# Nanobody mutations at the surface of a PIN-family toxin

The target was a putative toxin-antitoxin system toxin component of the PIN family.

Target sequence: MRLVIDTNLIFSLLLRKNKKLLDILFSEKVELYTPPHLFWELFKHKDRLLKFTNLEENELLDLLLAIFEHIEVISYRRIPKDYREMWFKKLEKCDPADFPFVLTTLVIEGKLWTGDLKLKKCLEENGIEVVITTEELLENLKFYDEHENAYMD

Starting nanobody (numbered sequentially): QVQLVESGGGLVQAGGSLRLSCAASGYTSDTYPMGWFRQAPGKEREGVAAMLWNTGITLYADSVKGRFTISRDKGKNTVYLQMDSLKPEDTATYYCAANFRIRGGTFYRQWGQGTQVTVSS

The predicted pose of the binder on its target:
């Protein structure tokens, strides 16, 4: 399953408050992707992350590098400009800060892994059903694992 | 290398219909998404319609919404553009394009040779 991960999910991983996210990060059933715009969001919030993690800067960097070994960064600027503009026009009423993540999701034909229900509603109003929540994702992975284990017995 | 071959262009009277085809050959496992573009003499090339190959999600330029329909046949690796209620301003060379994702999310675009559509008044 191809997933685009958003900024809030990376924050949750860094704060180590949800062990279910680690199970997804290391699952062989998922392929994780993100646009480079995620790095700008992480840098904007660096001081907050250092405060809440109680990490030194080098420790935070080491943790981010370990997480990003599991995430493919998409070459967003190599998506043709006219194609980006056509999609942007279709989604112009949605939050423009979300657009790089949505476009990445559409281009890889995957799911956008987010808890942002406002974005989900905006995309659905435009005929785009690509959002998957953590709860839906865990349910799908649990169902697959149960069926796979049954065949192995 | 993927090759894209357009067909179905021609001369048609205003109000008429044409169906364009774009057949993809060669290595196509990463051929996503596909679309149609057009260029009239003296104008820049513009997007007409696009489709995500696996999900079937579509886009249309405002100038063609309700008149043009993009579709696909996965078995033939072919994308179609049904053009109804044609107008003289639809006169252009129509190009198929495919956007390939290869090797760690890198994209490039492949173009077809183009097919002429001429709409007489």
């Amino acid at each position: 399953m191809r997933l685009v991960i958003d900024t809030n999910l990376i924050f949750s991983l860094l704060l180590r408050k949800n062990k279910k996210l680690l199970d997804i990060l290391f699952s062989e059933k998922v392929e994780l992707y993100t646009p480079p715009h995620l790095f700008w969001e992480l840098f904007k919030h660096k001081d907050r992350l250092l405060k809440f993690t109680n990490l030194e800067e080098n420790e935070l960097l080491d943790l981010l590098l370990a997480i990003f070994e599991h995430i493919e960064v998409i070459s967003y600027r190599r998506i043709p400009k006219d194609y980006r503009e056509m999609w942007f026009k279709k989604l112009e009423k949605c939050d423009p800060a979300d657009f790089p993540f949505v476009l990445t999701t559409l281009v890889i034909e995957g799911k956008l892994w987010t808890g942002d229900l406002k974005l989900k509603k905006c995309l659905e109003e435009n005929g785009i059903e690509v959002v998957i929540t953590t709860e839906e994702l865990l349910e799908n992975l649990k169902f697959y694992d149960e069926h796979e284990n049954a065949y192995m017995d | 290398q993927v090759q894209l071959v357009e067909s179905g262009g021609g001369l048609v009277q205003a109000g008429g219909s044409l169906r364009l085809s774009c057949a993809a050959s060669g290595y196509t496992s990463d051929t996503y998404p596909m679309g149609w573009f057009r260029q009239a003499p003296g104008k820049e090339r513009e997007g007409v319609a696009a489709m995500l190959w696996n999900t079937g999600i579509t886009l249309y330029a405002d100038s063609v919404k309700g008149r043009f329909t993009i579709s696909r046949d996965k078995g033939k690796n072919t994308v179609y553009l049904q053009m109804d209620s044609l107008k003289p301003e639809d006169t252009a060379t129509y190009y198929c394009a495919a956007n390939f994702r290869i090797r760690g999310g890198t994209f490039y675009r492949q173009w077809g040779q183009g097919t002429q559509v001429t709409v007489s008044s």

All structures and outcomes came from computational predictions, and none was measured.

## 1. N99Q

N99Q ranked lower than the starting design, which remained the template. The mutation lengthened an amide side chain in CDR3. Neither design could be placed reliably on the target, so no contact explained the difference.

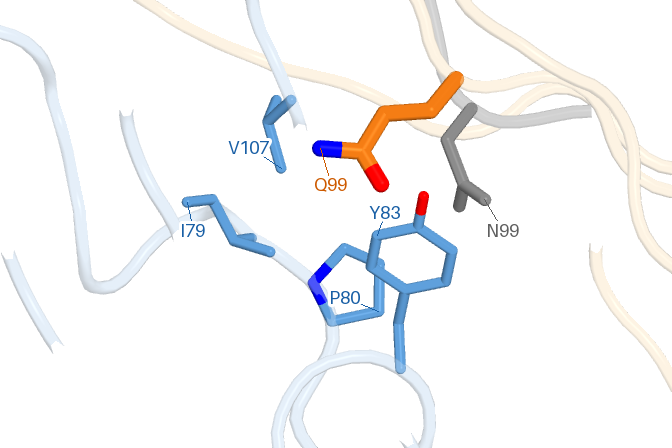
N99Q near target Ile79, Pro80, Tyr83 and Val107, with the old side chain gray, the new one orange and target residues blue. The close-ups each come from a single predicted structure, whose polar contacts are dashed; some don't hold up in repeat predictions, and the text doesn't count them.

## 2. L52N/T58S/L59F/G105D

Predicted binding was weaker with L52N/T58S/L59F/G105D, and the template was kept. Three mutations altered CDR2 and the fourth added a charge to CDR3. The binding mode stayed uncertain, leaving the cause unresolved.

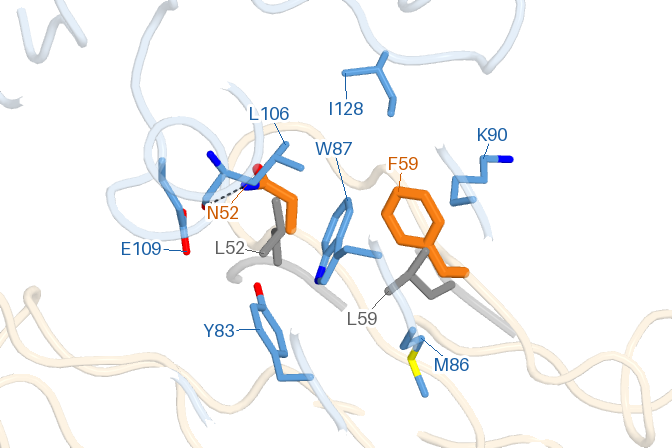
L59F and L52N with target residues including Met86, Trp87, Lys90 and Leu106.

## 3. R109H

R109H ranked higher and became the template. The nanobody now took a defined position, with His109 in CDR3 lying against target Arg78, Ile79 and Pro80 and hydrogen-bonding to the Arg78 backbone. A compact, mostly neutral ring probably suited this loop better than a long cation beside the target's own arginine.

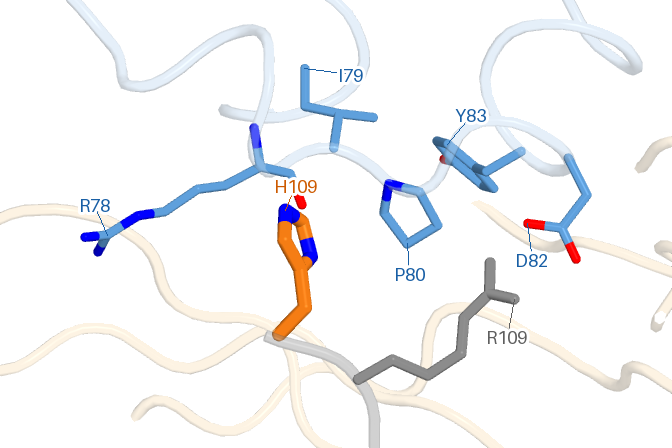
R109H beside target Arg78, Ile79, Pro80, Asp82 and Tyr83.

## 4. R101G/H109R

With R101G/H109R, predicted affinity decreased sharply, and the variant was discarded. In the template's CDR3, Arg101 had formed a salt bridge with target Glu31 and a hydrogen bond with target Tyr33, despite the like charge of nearby Arg2. Removing it and reverting His109 left no reliable complex; either loss could have been responsible.

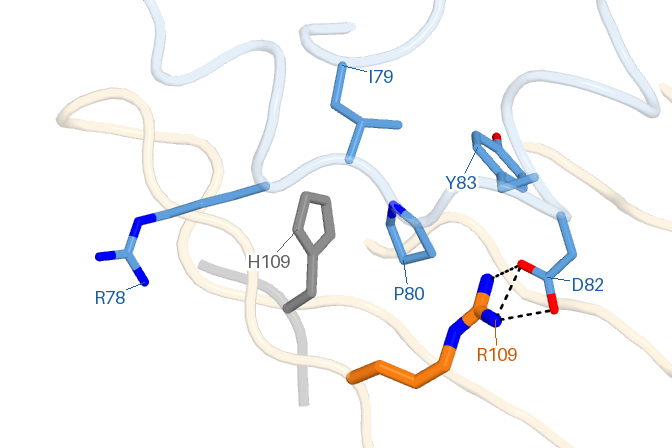
H109R beside target Arg78, Ile79, Pro80, Asp82 and Tyr83.

## 5. P33I

P33I ranked far lower and was not kept. Pro33 in CDR1 had made no consistent target contact, yet the variant's placement became uncertain. Contacts did not explain this, although replacing a rigid proline may have disturbed the loop in this template.

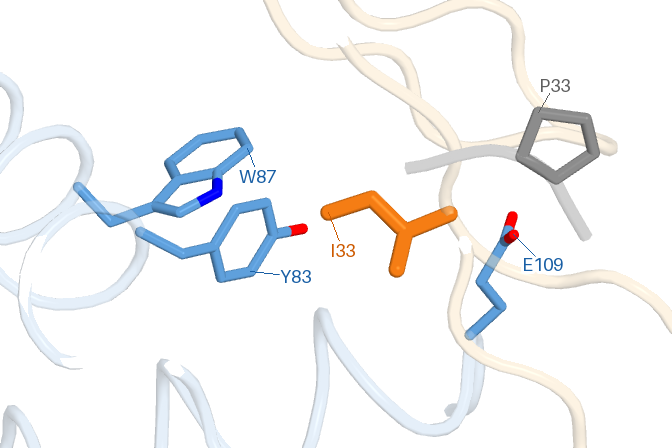
P33I laid onto the earlier design's pose, near target Tyr83, Trp87 and Glu109.

## 6. A50G/G105P/F107L/Y108S

A50G/G105P/F107L/Y108S weakened predicted binding, so the template stood. In CDR3, Leu107 reached target Ile74, Tyr76, Ile79 and Val107, beyond the Ile108 contact of Phe107, and both Leu107 and Pro105 made backbone hydrogen bonds with target Ser75. However, Gly50 in CDR2 lost alanine's contact with target Tyr83, Ser108 no longer grazed target Arg78, and the binder's Arg101 salt bridge and Met34 packing disappeared. These losses may have outweighed the gains.

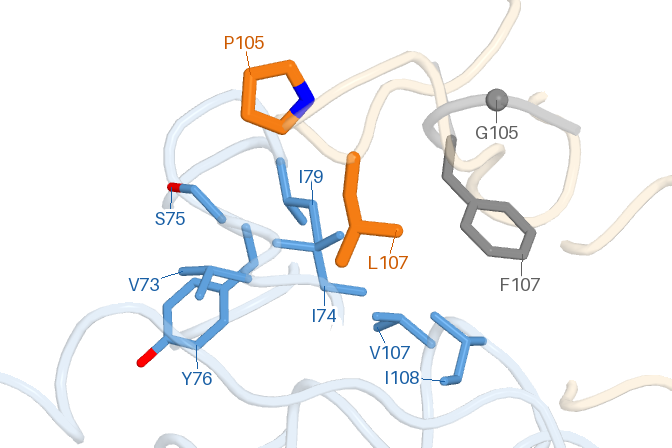
F107L and G105P with target residues including Ile74, Ser75, Tyr76 and Ile79.

## 7. N54G/R101W/I102G/H109R

The N54G/R101W/I102G/H109R variant ranked much lower and was set aside. It had no dependable binding mode. The mutations removed the side chain of CDR2 Asn54, which had rested on target Glu109, along with the Arg101 charge and the His109 ring; Ile102 had lacked a stable contact. Their effects could not be separated.

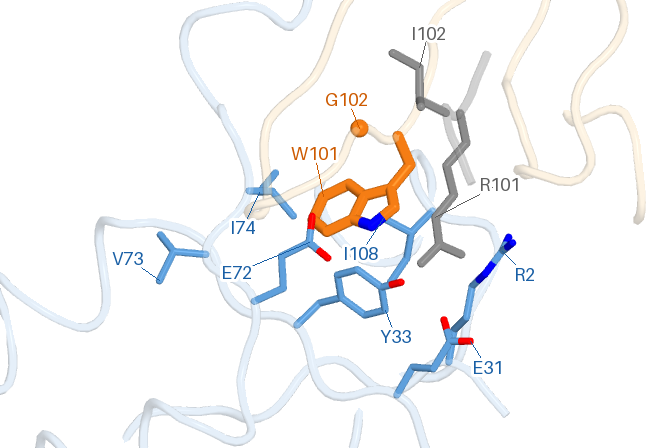
R101W and I102G laid onto the earlier design's pose, near target residues including Arg2, Glu31 and Tyr33.

## 8. Y32F/P33I/N99L/G104L

Predicted affinity increased greatly with Y32F/P33I/N99L/G104L, which became the template. The nanobody shifted, and four positions that had made little or no contact joined the interface. In CDR1, Phe32 nestled among target Ile79, Trp87, Leu106, Val107 and Glu109, while Ile33 met Tyr83. In CDR3, Leu99 covered target Ile79 and Pro80, and Leu104 reached target Arg2, Tyr33, Ile74 and Ile108.

Binder Arg101 now paired with target Glu109, and Thr58 gained a backbone hydrogen bond to target Lys90, while the backbone bonds from Trp53 and Asn54 to Glu109 were lost. Burial of nonpolar surface probably drove the gain, but no single mutation could be credited. P33I had been unfavorable alone, so its effect apparently depended on context.

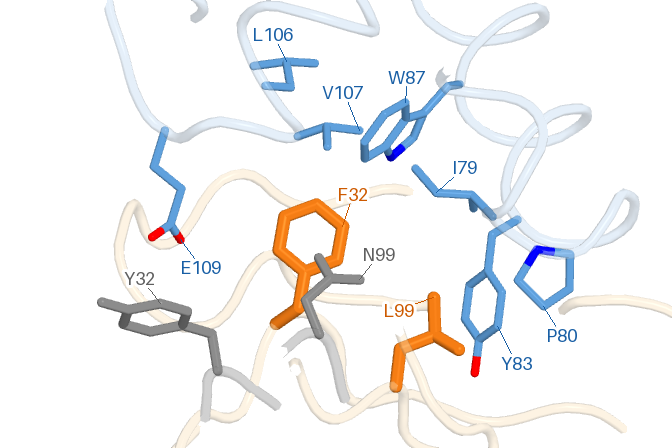
Y32F and N99L with target residues including Ile79, Pro80, Trp87, Leu106 and Val107.

## 9. F32L/I33F/L59V/L99R

F32L/I33F/L59V/L99R made predicted binding far weaker and was dropped. The variant lost its defined placement. It resized both CDR1 contacts, shortened CDR2 Leu59, which had lain on target Met86, Trp87 and Lys90, and put a charge where Leu99 had covered target Ile79 and Pro80. Any of these could have disrupted the nonpolar fit.

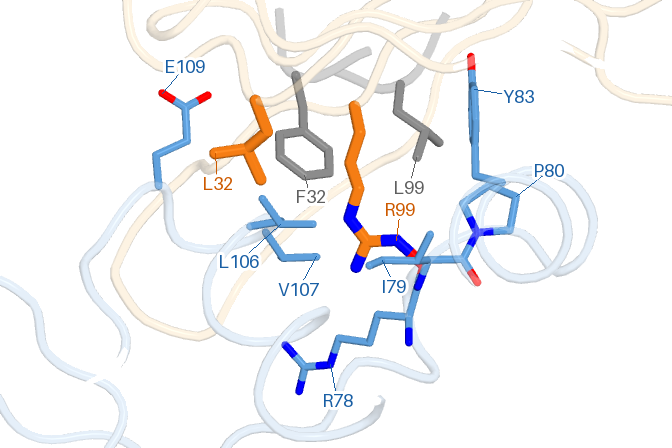
F32L and L99R near target residues including Ile79, Pro80, Tyr83 and Val107.

## 10. N54R

N54R left the ranking essentially unchanged, and the template kept Asn54. Both side chains at this CDR2 position rested on target Glu109 and hydrogen-bonded to it, arginine through the target backbone. No salt bridge formed there, which may explain why the added charge brought no benefit.

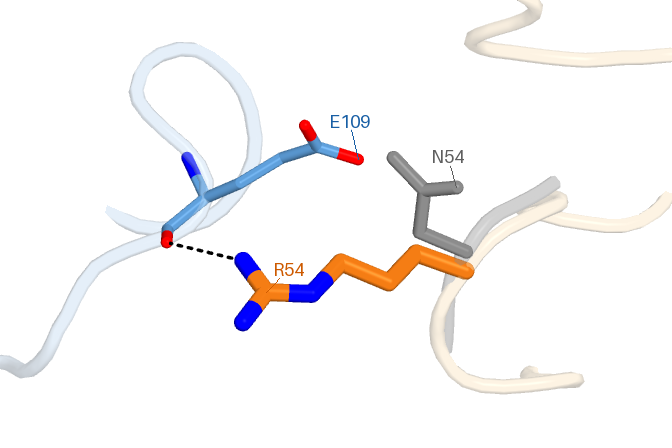
N54R beside target Glu109.

## 11. F32I/R101K/L104Q/F107D

Predicted affinity decreased steeply for F32I/R101K/L104Q/F107D, which was not carried forward. No reliable complex remained. The variant removed the Phe32 ring, made Leu104 polar and put an acid where Phe107 had contacted target Arg78, Ile79 and Val107. Lysine kept the charge of Arg101 but lacked the guanidinium group suited to engaging both target Glu109 and the Val107 backbone. Lost hydrophobic packing was a plausible but unisolated cause.

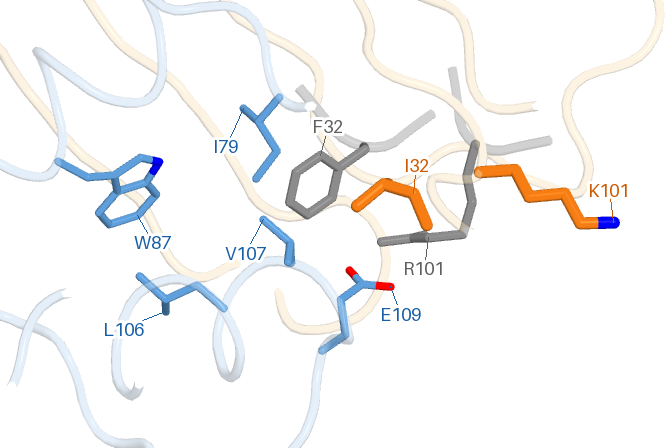
F32I and R101K near target Ile79, Trp87, Leu106, Val107 and Glu109.

## 12. L104I

L104I ranked about level with the template, which retained leucine. Isoleucine kept the contacts with target Arg2, Tyr33 and Ile108 but lost Ile74, while binder Gly105 gained a backbone hydrogen bond to target Arg78. This CDR3 site appeared to accept either aliphatic shape.

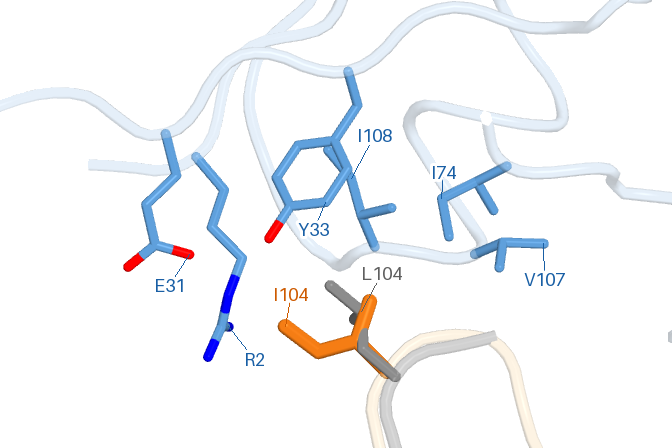
L104I with target residues including Arg2, Tyr33, Ile74 and Ile108.

## 13. F32Q

Predicted binding was weaker with F32Q, so Phe32 stayed. Glutamine hydrogen-bonded to the backbone of target Leu106 and Val107 and still touched Glu109, but gave up the ring's packing on Ile79, Trp87, Leu106 and Val107. This single mutation suggested that nonpolar burial was worth more here than new hydrogen bonds.

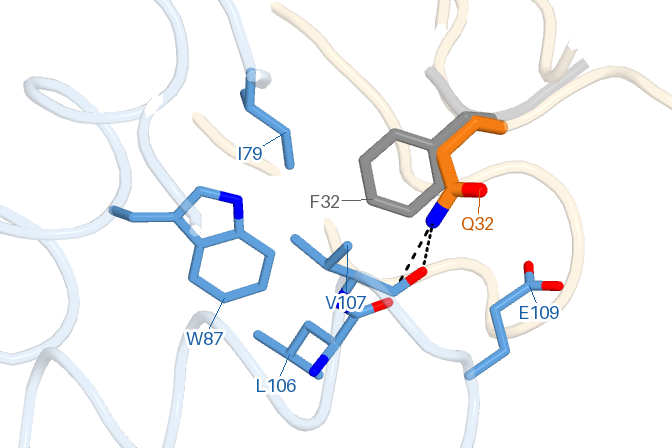
F32Q among target Ile79, Trp87, Leu106, Val107 and Glu109.

## 14. T58Q/L59I

T58Q/L59I made little difference to predicted affinity and was not adopted. In CDR2, Gln58 preserved the backbone hydrogen bond to target Lys90, which needed no particular side chain, and Ile59 covered target Met86, Trp87 and Lys90 as leucine had. Elsewhere, new packing on Met86 may have offset lost contacts with target Tyr83.

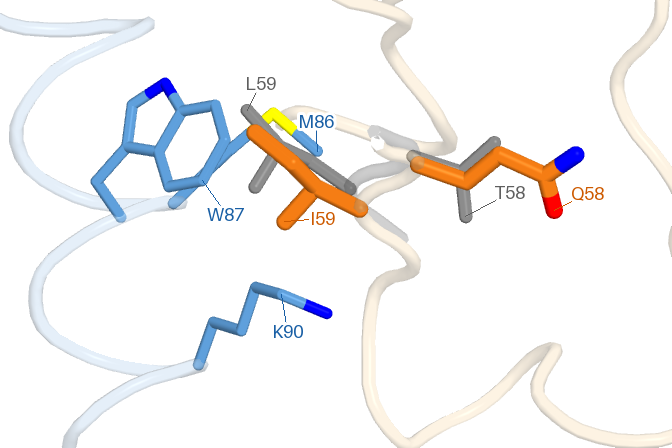
L59I and T58Q beside target Met86, Trp87 and Lys90.

## 15. D30N

D30N ranked higher and became the template. Neither residue at this CDR1 position contacted the target consistently. Framework Asp62 gained a contact with target Lys89, but this had also appeared with the neutral N54R and L104I mutations. Contacts therefore did not explain the gain; removing a negative charge may have acted indirectly.

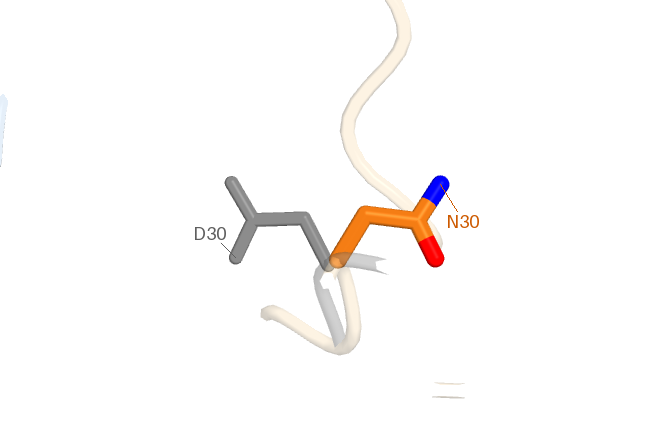
D30N, with no target residue close enough to be drawn.

## 16. L52M/G105I

Predicted affinity increased with L52M/G105I, and both mutations were kept. Met52 in CDR2 maintained leucine's contacts with target Trp87 and Leu106. In CDR3, Gly105 had only skimmed the surface, whereas Ile105 lay against target Ile74 and Arg78. The added packing was a plausible source of the gain, although neither mutation was tested alone.

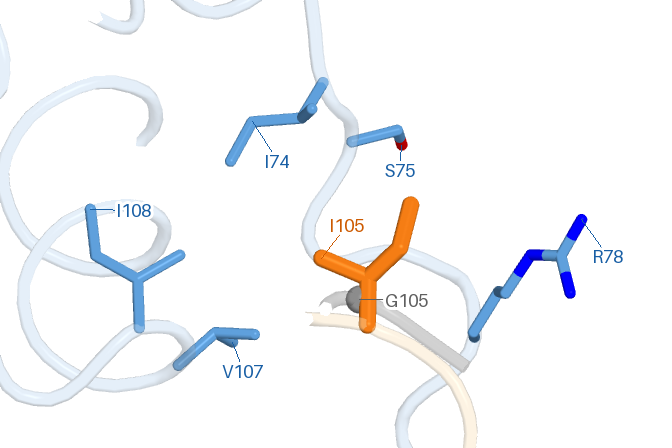
G105I near target Ile74, Ser75, Arg78, Val107 and Ile108.

## The final design and what the predictions favor

The best design carried D30N/Y32F/P33I/L52M/N99L/G104L/G105I/R109H. It ranked far higher than the starting nanobody, and its interface was predicted with confidence.

Final sequence: QVQLVESGGGLVQAGGSLRLSCAASGYTSNTFIMGWFRQAPGKEREGVAAMMWNTGITLYADSVKGRFTISRDKGKNTVYLQMDSLKPEDTATYYCAALFRIRLITFYHQWGQGTQVTVSS

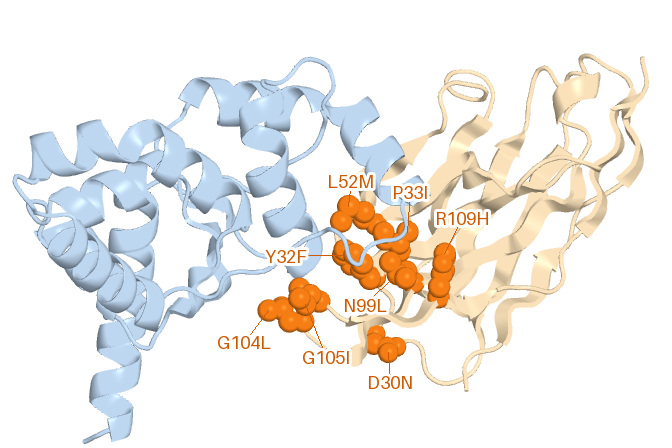
The final complex, with the target pale blue, the binder pale orange and side chains that differ from the start as orange spheres.

The predictions favored broad nonpolar coverage of the target. At the center, binder position 32 preferred phenylalanine against target Ile79, Trp87, Leu106 and Val107, flanked by binder Phe107. Binder Ile33, Leu99 and His109 covered target Tyr83, with the last two also on Pro80. Aliphatic side chains suited binder position 104 against target Tyr33 and Ile108, position 105 against Ile74 and Arg78, and position 59 against Met86, Trp87 and Lys90. Leucine and isoleucine were about interchangeable at 59 and 104, and Met52 added cover on target Trp87 and Leu106.

Polar contacts surrounded this core. Binder Arg101 and Asn54 engaged target Glu109, His109 hydrogen-bonded to Tyr83, Asp62 formed a salt bridge with Lys89, and the backbones of Gly47 and Thr58 bonded to Asp82 and Lys90, respectively. Asparagine was favored over aspartate at binder position 30.

The single mutations argued against glutamine at binder position 32 and arginine at 109. Less certainly, because they came in combinations, the results disfavored charges at 99 and 107, a polar residue at 104 and replacement of Arg101.